Researcher: The target is a RelE/ParE family toxin from Capnocytophaga canimorsus, and the binder is a nanobody. Residues are numbered sequentially along each chain as shown.

Target sequence: MSRLVVWTRIAENELYNSLDYWMKHNKSSVYSNKVFSSVQANLKLLIKNPYLGSPFRYAGVRRFTIMKRFSLYYYFDDDYLYIVHFWDNSRDLENF

Starting nanobody: EVQLVESGGGLVQAGGSLRLSCVASGIIFEYGITAWYRQPPGNERDWVATILGRLTFYADSVKGRFTVSRDNAKNTLYLQMNSLEPEDTATYYCWDQRNIIWGQGTLVTVSS

Co-folded model of the target and the binder:
Amino acid sequence: MSRLVVWTRIAENELYNSLDYWMKHNKSSVYSNKVFSSVQANLKLLIKNPYLGSPFRYAGVRRFTIMKRFSLYYYFDDDYLYIVHFWDNSRDLENF
Amino acid sequence: EVQLVESGGGLVQAGGSLRLSCVASGIIFEYGITAWYRQPPGNERDWVATILGRLTFYADSVKGRFTVSRDNAKNTLYLQMNSLEPEDTATYYCWDQRNIIWGQGTLVTVSS
Repeated sequence: MSRLVVWTRIAENELYNSLDYWMKHNKSSVYSNKVFSSVQANLKLLIKNPYLGSPFRYAGVRRFTIMKRFSLYYYFDDDYLYIVHFWDNSRDLENF
Repeated sequence: EVQLVESGGGLVQAGGSLRLSCVASGIIFEYGITAWYRQPPGNERDWVATILGRLTFYADSVKGRFTVSRDNAKNTLYLQMNSLEPEDTATYYCWDQRNIIWGQGTLVTVSS
């Protein structure tokens, strides 16, 4: 049985801000739609095999990089995959 | 109680159009990620379109033909489906991420 995906409020906002930035920067939704579609496609993989991401610093947290630019940070249990951050790797990382 | 109720499905000829609705009660669609998914007969549920704040996103297979929108006053999510093809035949589901809830689904059948 596949897991359900849960986004934290922080991760939702990070996703929105990143996609909105690229839409405004490019004056087009084309790139932002490609990013979102890639997120959806990779989430479909991750709910079936959450170990595809690499272990990250904190116990249980994993990182999965999309399009060589964006990272999903998540943890999971049998029922859910919890997205806790969505990060554009060209931006400064916030501490912890 | 939180509920999502889809409507607007039916039988339509290829090239035709349908508008699906998803009315929410017990939650407010404006705040979060809400989406349409579809499950073709004998297949897994596939992503169709998402509203994220003021942004909208579409699967490649429906881009340019489908439009997702939200009426915040009616707390209703819509999917306008144009230029329908037989491969669009599926049960269409409304999804609300915040409450982790699906609607019951509405069947769309596109005949050739």

How does this starting design sit?

Modeller: Its second and third loops do most of the work, against target helices and a strand. In CDR2, Phe57 sits among the target's Leu19, Ser32, Asn33 and Phe36, while Leu55 covers Tyr16, Leu19, Asp20 and Met23. Arg54 pairs with Asp20 but lies near Lys24, a like charge. In CDR3, Gln97 hydrogen-bonds to Trp7 and Glu12, Arg98 pairs with Glu12, and Ile100 rests on Val6 and Tyr80. Framework Glu44 and Asp46 face the target's Lys48 and Lys44. None of this has been tested at the bench: structures and effects alike are computed, not measured.

Researcher: Take Phe57Asn+Trp95Phe first, one swap in CDR2 and one in CDR3. What happens?

Modeller: This mutant strongly underperforms the baseline in silico. Phe57 fills a largely greasy site, and Trp95 only grazes Leu4 and Val5. The model finds no reliable placement for the mutant, so there are no new contacts to read. Asparagine is smaller and polar, which probably suits the Phe57 site poorly, but the two swaps aren't separated.

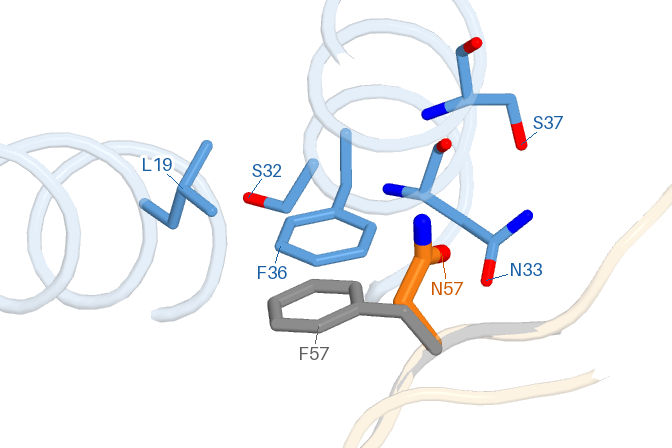
Phe57Asn laid onto the earlier pose, near Leu19, Ser32, Asn33, Phe36 and Ser37; old side chain gray, new one orange, target blue. Throughout, dashed lines are the polar contacts of just the one model drawn; the text counts only contacts that most of the models share.

Researcher: Next is Leu55Ala+Tyr58Arg, both in CDR2. How does that pair compare?

Modeller: It is predicted to weaken binding by a large margin. Leu55 covers four target residues, and Tyr58 gives backbone hydrogen bonds to Asn33 and Ser37. Again the model settles on no dependable pose. Alanine is probably too small to replace leucine's contact, though the arginine may share the blame.

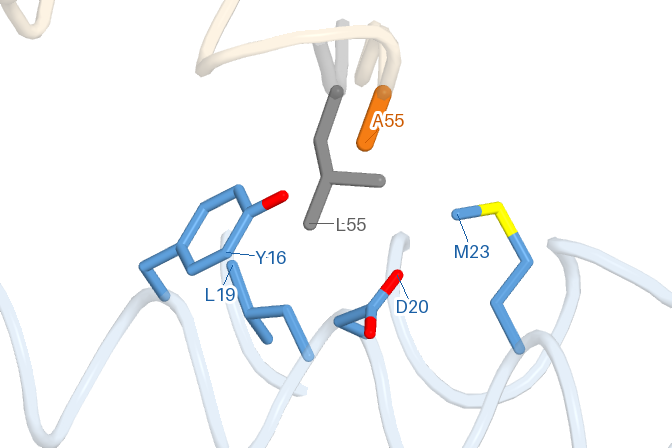
Leu55Ala beside the target's Tyr16, Leu19, Asp20 and Met23.

Researcher: What about Arg54Leu+Leu55Phe in CDR2 with Arg98Glu in CDR3?

Modeller: The triple mutant is computed to be highly unfavorable. Phe55 keeps every contact Leu55 had. Leu54, however, loses the links to Tyr16 and Asp20, and Glu98 now pairs with the target's Arg9 instead of Glu12. On the framework, Tyr37 loses its hydrogen bond to Gln40 and Asp46 its salt bridge with Lys44. Fewer charge pairings may explain the drop, but no single swap can be singled out.

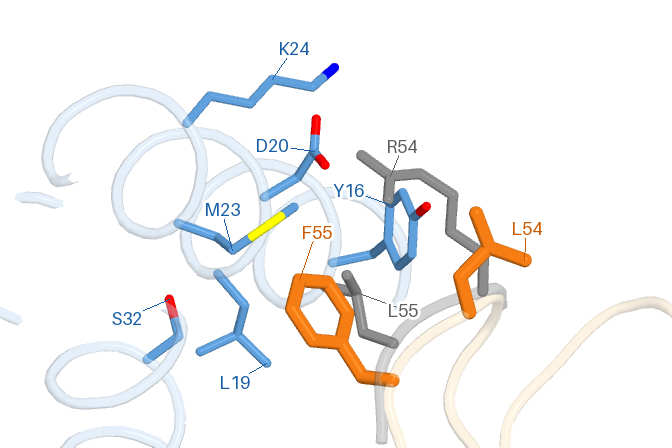
Arg54Leu and Leu55Phe near the target's Tyr16, Leu19, Asp20, Met23, Lys24 and Ser32.

Researcher: And Phe57Thr+Trp95Gln+Gln97Glu, which touches CDR2 once and CDR3 twice?

Modeller: Those swaps are expected to hurt badly. In the baseline, Phe57 has its broad contact, Trp95 a marginal one, and Gln97 hydrogen bonds to Trp7 and Glu12. The mutant has no trustworthy pose. One plausible problem is Glu97, which would put a negative charge near the target's Glu12, but the trial can't isolate it.

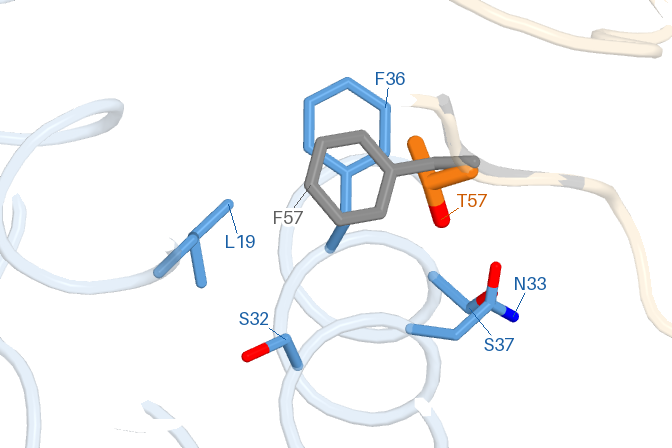
Phe57Thr laid onto the earlier pose, near Leu19, Ser32, Asn33, Phe36 and Ser37.

Researcher: Now Gly53Arg+Leu55Tyr, close together in CDR2.

Modeller: This mutant outperforms the baseline in silico, so both swaps are carried forward. Gly53 scarcely meets Tyr16, whereas Arg53 pairs with Glu12, hydrogen-bonds to Asn13 and lies against Tyr16. Tyr55 gives up Leu19 but keeps Tyr16, Asp20 and Met23, adding a hydrogen bond to Asp20. The new polar links, made without losing the greasy contact, probably help; how much each swap contributes is unknown.

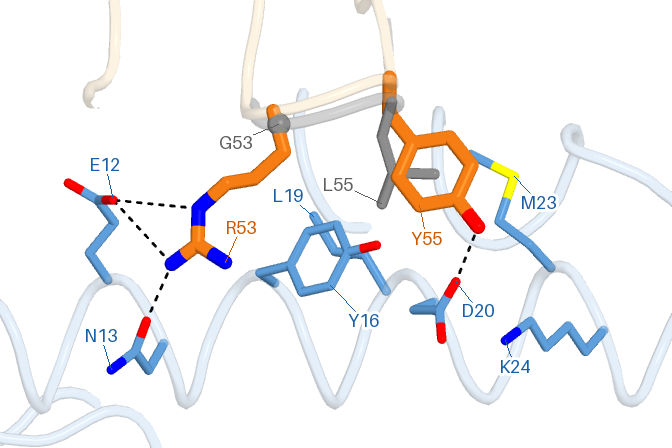
Gly53Arg and Leu55Tyr facing the target's Glu12, Asn13, Tyr16, Leu19, Asp20, Met23 and Lys24.

Researcher: On that new baseline, consider Ile33Val in CDR1 with Arg54Pro+Phe57His in CDR2.

Modeller: The combination is predicted to be very harmful. The whole binder shifts. Val33 leaves Trp7 but gains a backbone hydrogen bond to Glu12, and Pro54 loses Arg54's links to Tyr16 and Asp20. His57 trades Leu19, Met23, Ser32 and Asn33 for Ser37 and Gln40, keeping only Phe36. Glu44 and Asp46 also lose their lysine partners. Histidine is more polar than phenylalanine, a likely poor match for that site, but three swaps changed at once.

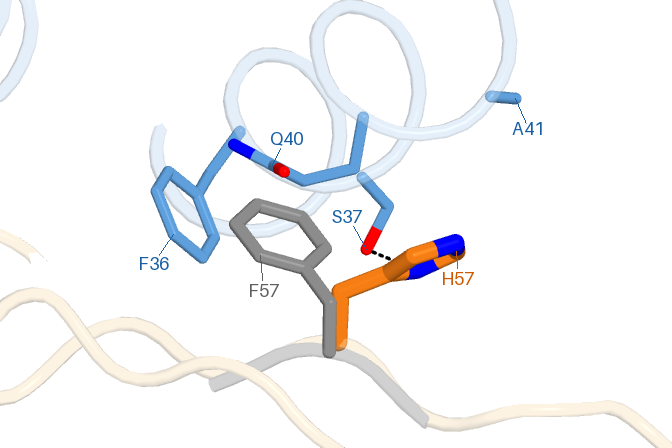
Phe57His in its shifted pose, near the target's Phe36, Ser37, Gln40 and Ala41.

Researcher: How does Phe29Asp+Gln97Ser do, with one swap in CDR1 and one in CDR3?

Modeller: It is predicted to strengthen binding, and both swaps join the baseline. Phe29 has no steady partner, while Asp29 forms a salt bridge with the target's Arg9. Ser97 stays on Trp7, bonds to it backbone to backbone, and hydrogen-bonds to Glu12. Arg53 loses its salt bridge with Glu12 but still holds Asn13. The opposite charge facing Arg9 is a reasonable explanation, though Ser97 may contribute.

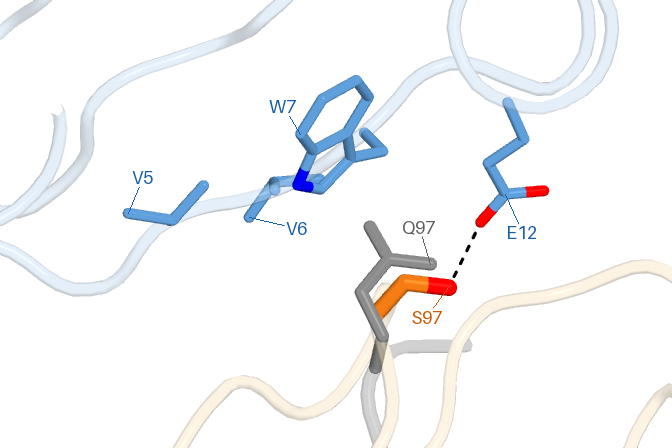
Gln97Ser near the target's Val5, Val6, Trp7 and Glu12.

Researcher: Then Phe57Asp in CDR2 plus Ile100Lys in CDR3?

Modeller: This one underperforms the baseline in silico, plainly rather than drastically. The pose moves again: Asp57 leaves Leu19, Met23, Ser32 and Asn33 for Ser37 and Gln40, while keeping Phe36. Lys100 still rests on Tyr80 and reaches Val6, but its backbone hydrogen bond to Tyr80 is gone. A charged side chain is probably a poor substitute for phenylalanine here, though the trial doesn't test it alone.

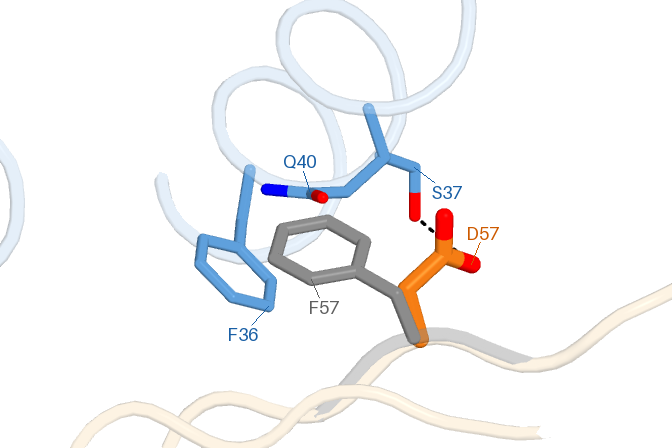
Phe57Asp in its shifted pose, near the target's Phe36, Ser37 and Gln40.

Researcher: What do two tryptophans do, Arg53Trp+Ile100Trp?

Modeller: They are expected to hurt a great deal. Trp53 stays on Tyr16 but can't keep the hydrogen bond to Asn13. Trp100 swaps Tyr80 for Val6 and loses the backbone hydrogen bond to Tyr80. Farther off, Asp29 loses its salt bridge with Arg9. The bulk of the new side chains may disturb the fit, but which one matters more is unclear.

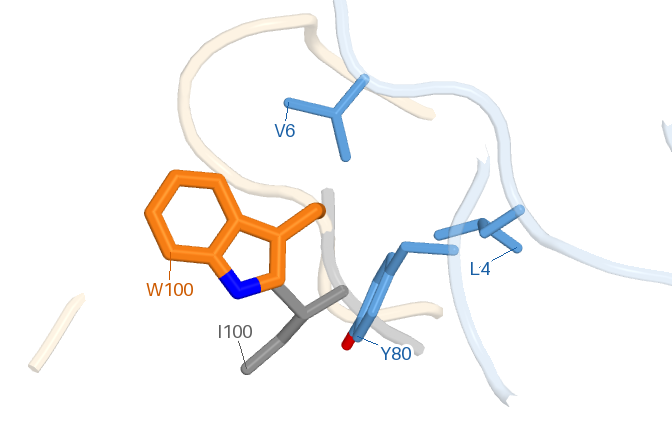
Ile100Trp near the target's Leu4, Val6 and Tyr80.

Researcher: Try the neighbors Arg54Ser+Tyr55Val in CDR2.

Modeller: The pair is computed to be strongly unfavorable. Ser54 drops the salt bridge with Asp20 and hardly meets Tyr16. Val55 keeps only Met23, losing Tyr16 and the hydrogen bond to Asp20. Valine is smaller than tyrosine and can't hydrogen-bond through its side chain, which likely costs contact, but Ser54 changes alongside it.

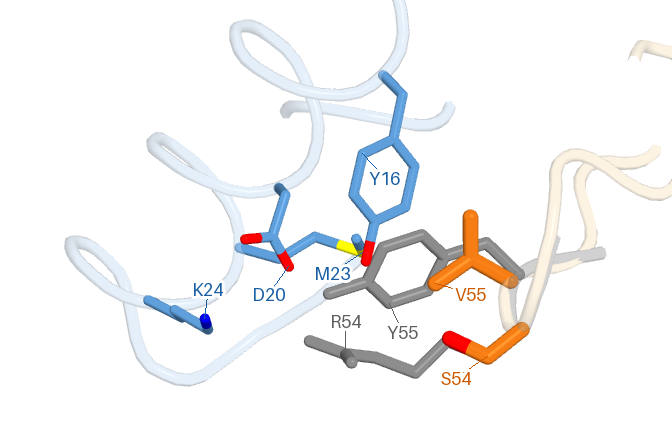
Arg54Ser and Tyr55Val near the target's Tyr16, Asp20, Met23 and Lys24.

Researcher: And Phe57Ala+Ile101Ser, in CDR2 and CDR3?

Modeller: That mutant falls far below the baseline in the predictions and is modelled as a much weaker binder. Ala57 keeps Phe36 and picks up Gln40, but loses Leu19, Met23, Ser32 and Asn33 as the pose shifts. Ile101 only brushes Leu4 to begin with, and Ser101 has no steady partner. Lost side-chain size at position 57 is the likelier cause, not a proven one.

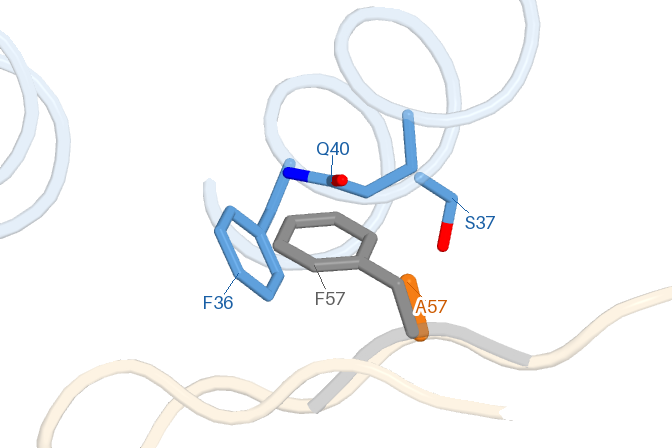
Phe57Ala in its shifted pose, near the target's Phe36, Ser37 and Gln40.

Researcher: Next, Arg54Thr in CDR2 with Asn99Gly+Ile100Lys in CDR3.

Modeller: The triple mutant is predicted to be helpful, so all three swaps enter the baseline. The contacts don't clearly say why. Thr54 gives up Arg54's links to Tyr16 and Asp20, but also its like charge near Lys24. Gly99 still makes only marginal contact, and Lys100 keeps Ile100's contact and backbone hydrogen bond with Tyr80. Trp95 gains a hydrogen bond to the backbone of Val5.

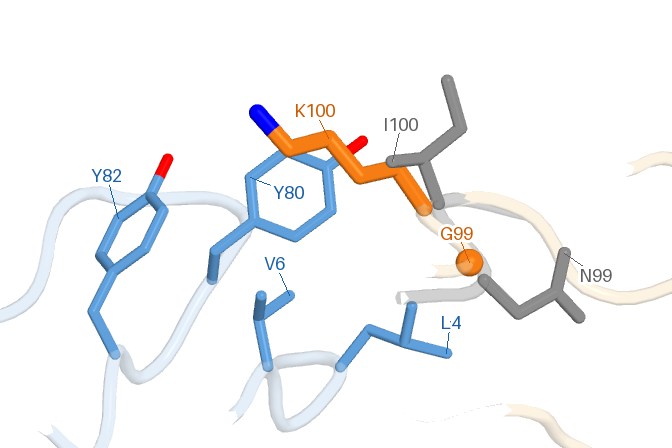
Asn99Gly and Ile100Lys near the target's Leu4, Val6, Tyr80 and Tyr82.

Researcher: From there, what about Tyr55Asp+Arg98Gly+Gly99His?

Modeller: It is predicted to weaken binding severely. Tyr55 covers Tyr16, Asp20 and Met23, and Arg98 pairs with Glu12 despite lying close to Arg9. The mutant yields no credible pose. Asp55 would set a negative charge near the target's Asp20, a likely clash of charge, but losing Arg98 could matter as well.

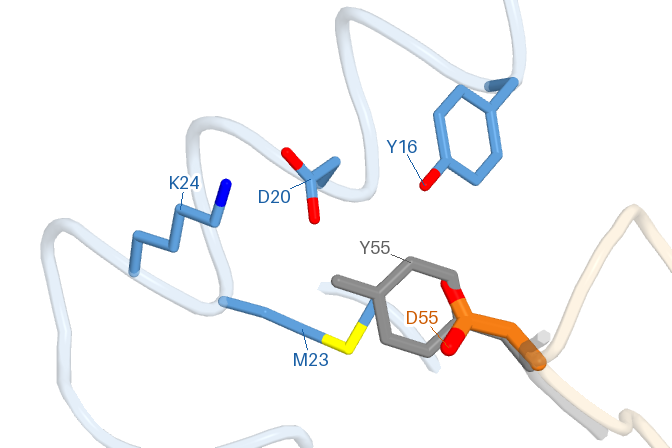
Tyr55Asp near the target's Tyr16, Asp20, Met23 and Lys24.

Researcher: How about Arg53Val in CDR2 and Ser97Arg in CDR3?

Modeller: This mutant underperforms by a wide margin in silico. Val53 keeps Tyr16 but loses the hydrogen bond to Asn13. Arg97 still bonds to Trp7, yet it crowds the target's Arg9, and Arg98 loses its salt bridge with Glu12. Like charges at Arg9 probably count against it, with Val53 a possible second cause.

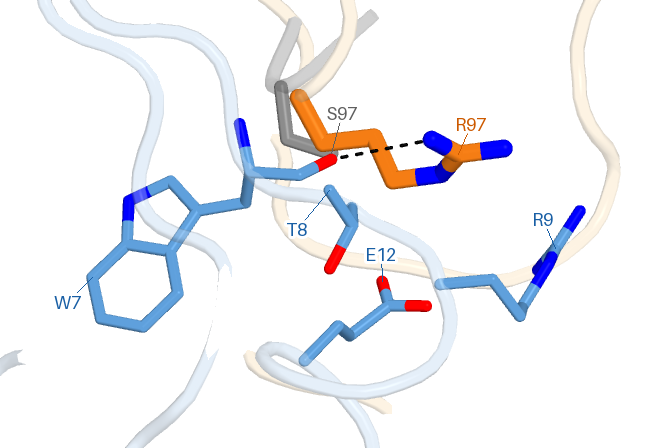
Ser97Arg near the target's Trp7, Thr8, Arg9 and Glu12.

Researcher: Consider Tyr31Asn in CDR1 plus Phe57Trp in CDR2.

Modeller: The pair is computed to be very unfavorable. Trp57 keeps Leu19, Asn33 and Phe36 and adds a hydrogen bond to Ser32, but loses Met23. Asn31 no longer gives the backbone hydrogen bond to Arg9. Tryptophan may simply be too large for the site, yet these modest contact changes don't fully explain so big a drop.

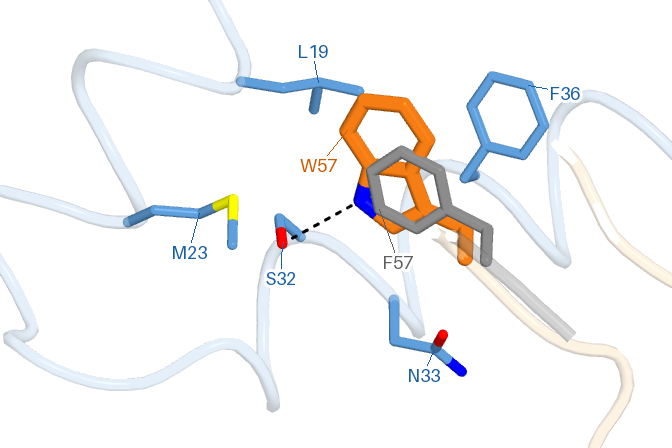
Phe57Trp near the target's Leu19, Met23, Ser32, Asn33 and Phe36.

Researcher: And Asp29Glu+Ile33Leu, both in CDR1?

Modeller: These swaps are predicted to be harmless, with no real change either way, so the baseline keeps Asp29 and Ile33. Glu29 holds the salt bridge with Arg9. Leu33 stays on Trp7 and Glu12 and adds a backbone hydrogen bond to Glu12. Each swap preserves charge or greasy character, which fits the flat result.

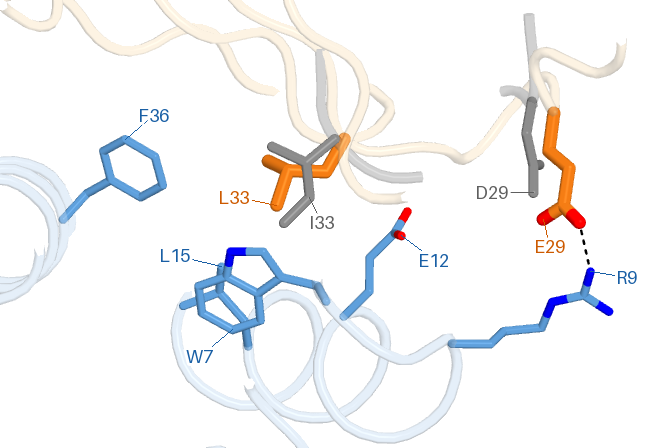
Asp29Glu and Ile33Leu near the target's Trp7, Arg9, Glu12, Leu15 and Phe36.

Researcher: Which design is best overall, then?

Modeller: The baseline with Phe29Asp, Gly53Arg, Arg54Thr, Leu55Tyr, Gln97Ser, Asn99Gly and Ile100Lys. It is predicted to bind far better than the start, through a confidently modelled interface.

Final design: EVQLVESGGGLVQAGGSLRLSCVASGIIDEYGITAWYRQPPGNERDWVATILRTYTFYADSVKGRFTVSRDNAKNTLYLQMNSLEPEDTATYYCWDSRGKIWGQGTLVTVSS

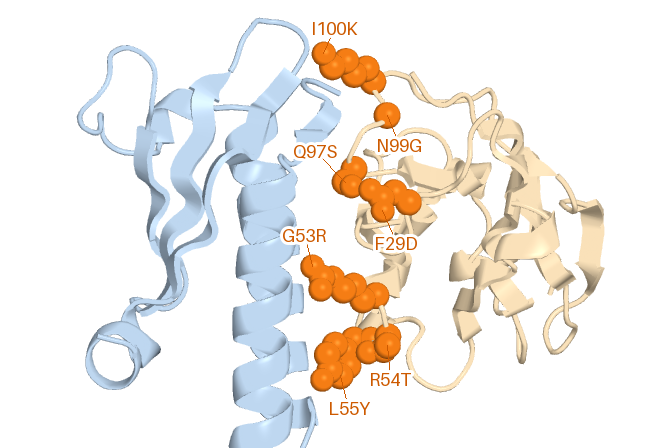
The whole final complex, target pale blue and binder pale orange, with the changed side chains as orange spheres.

Researcher: What does this target want from a binder?

Modeller: The predictions favor a large aromatic at position 57, specifically phenylalanine, over Leu19, Met23 and Phe36. Asparagine, threonine, histidine, aspartate, alanine and tryptophan all sit in losing mutants, though always with another swap. Position 55 favors tyrosine, which covers Tyr16 and Met23 and hydrogen-bonds to Asp20; alanine, valine and aspartate appear only in losing mutants, as does phenylalanine, despite its good contacts.

Position 53 favors arginine, which reaches Asn13. Position 29 favors a negative charge facing Arg9, and aspartate and glutamate look interchangeable. Position 33 takes isoleucine or leucine against Trp7. At position 97, small, polar serine suits Trp7 and Glu12, while the charged replacements occur in losing mutants. Arg98 is best kept for Glu12. Position 100 accepts lysine beside Tyr80, but tryptophan there is doubtful. Position 54 can be threonine, so its arginine isn't essential.

The things to avoid are extra positive charge near Arg9, negative charge near Asp20, and small or polar side chains at position 57. Glu44 and Asp46 are worth keeping opposite Lys44 and Lys48. Because the swaps came in groups, these are leanings to test one at a time.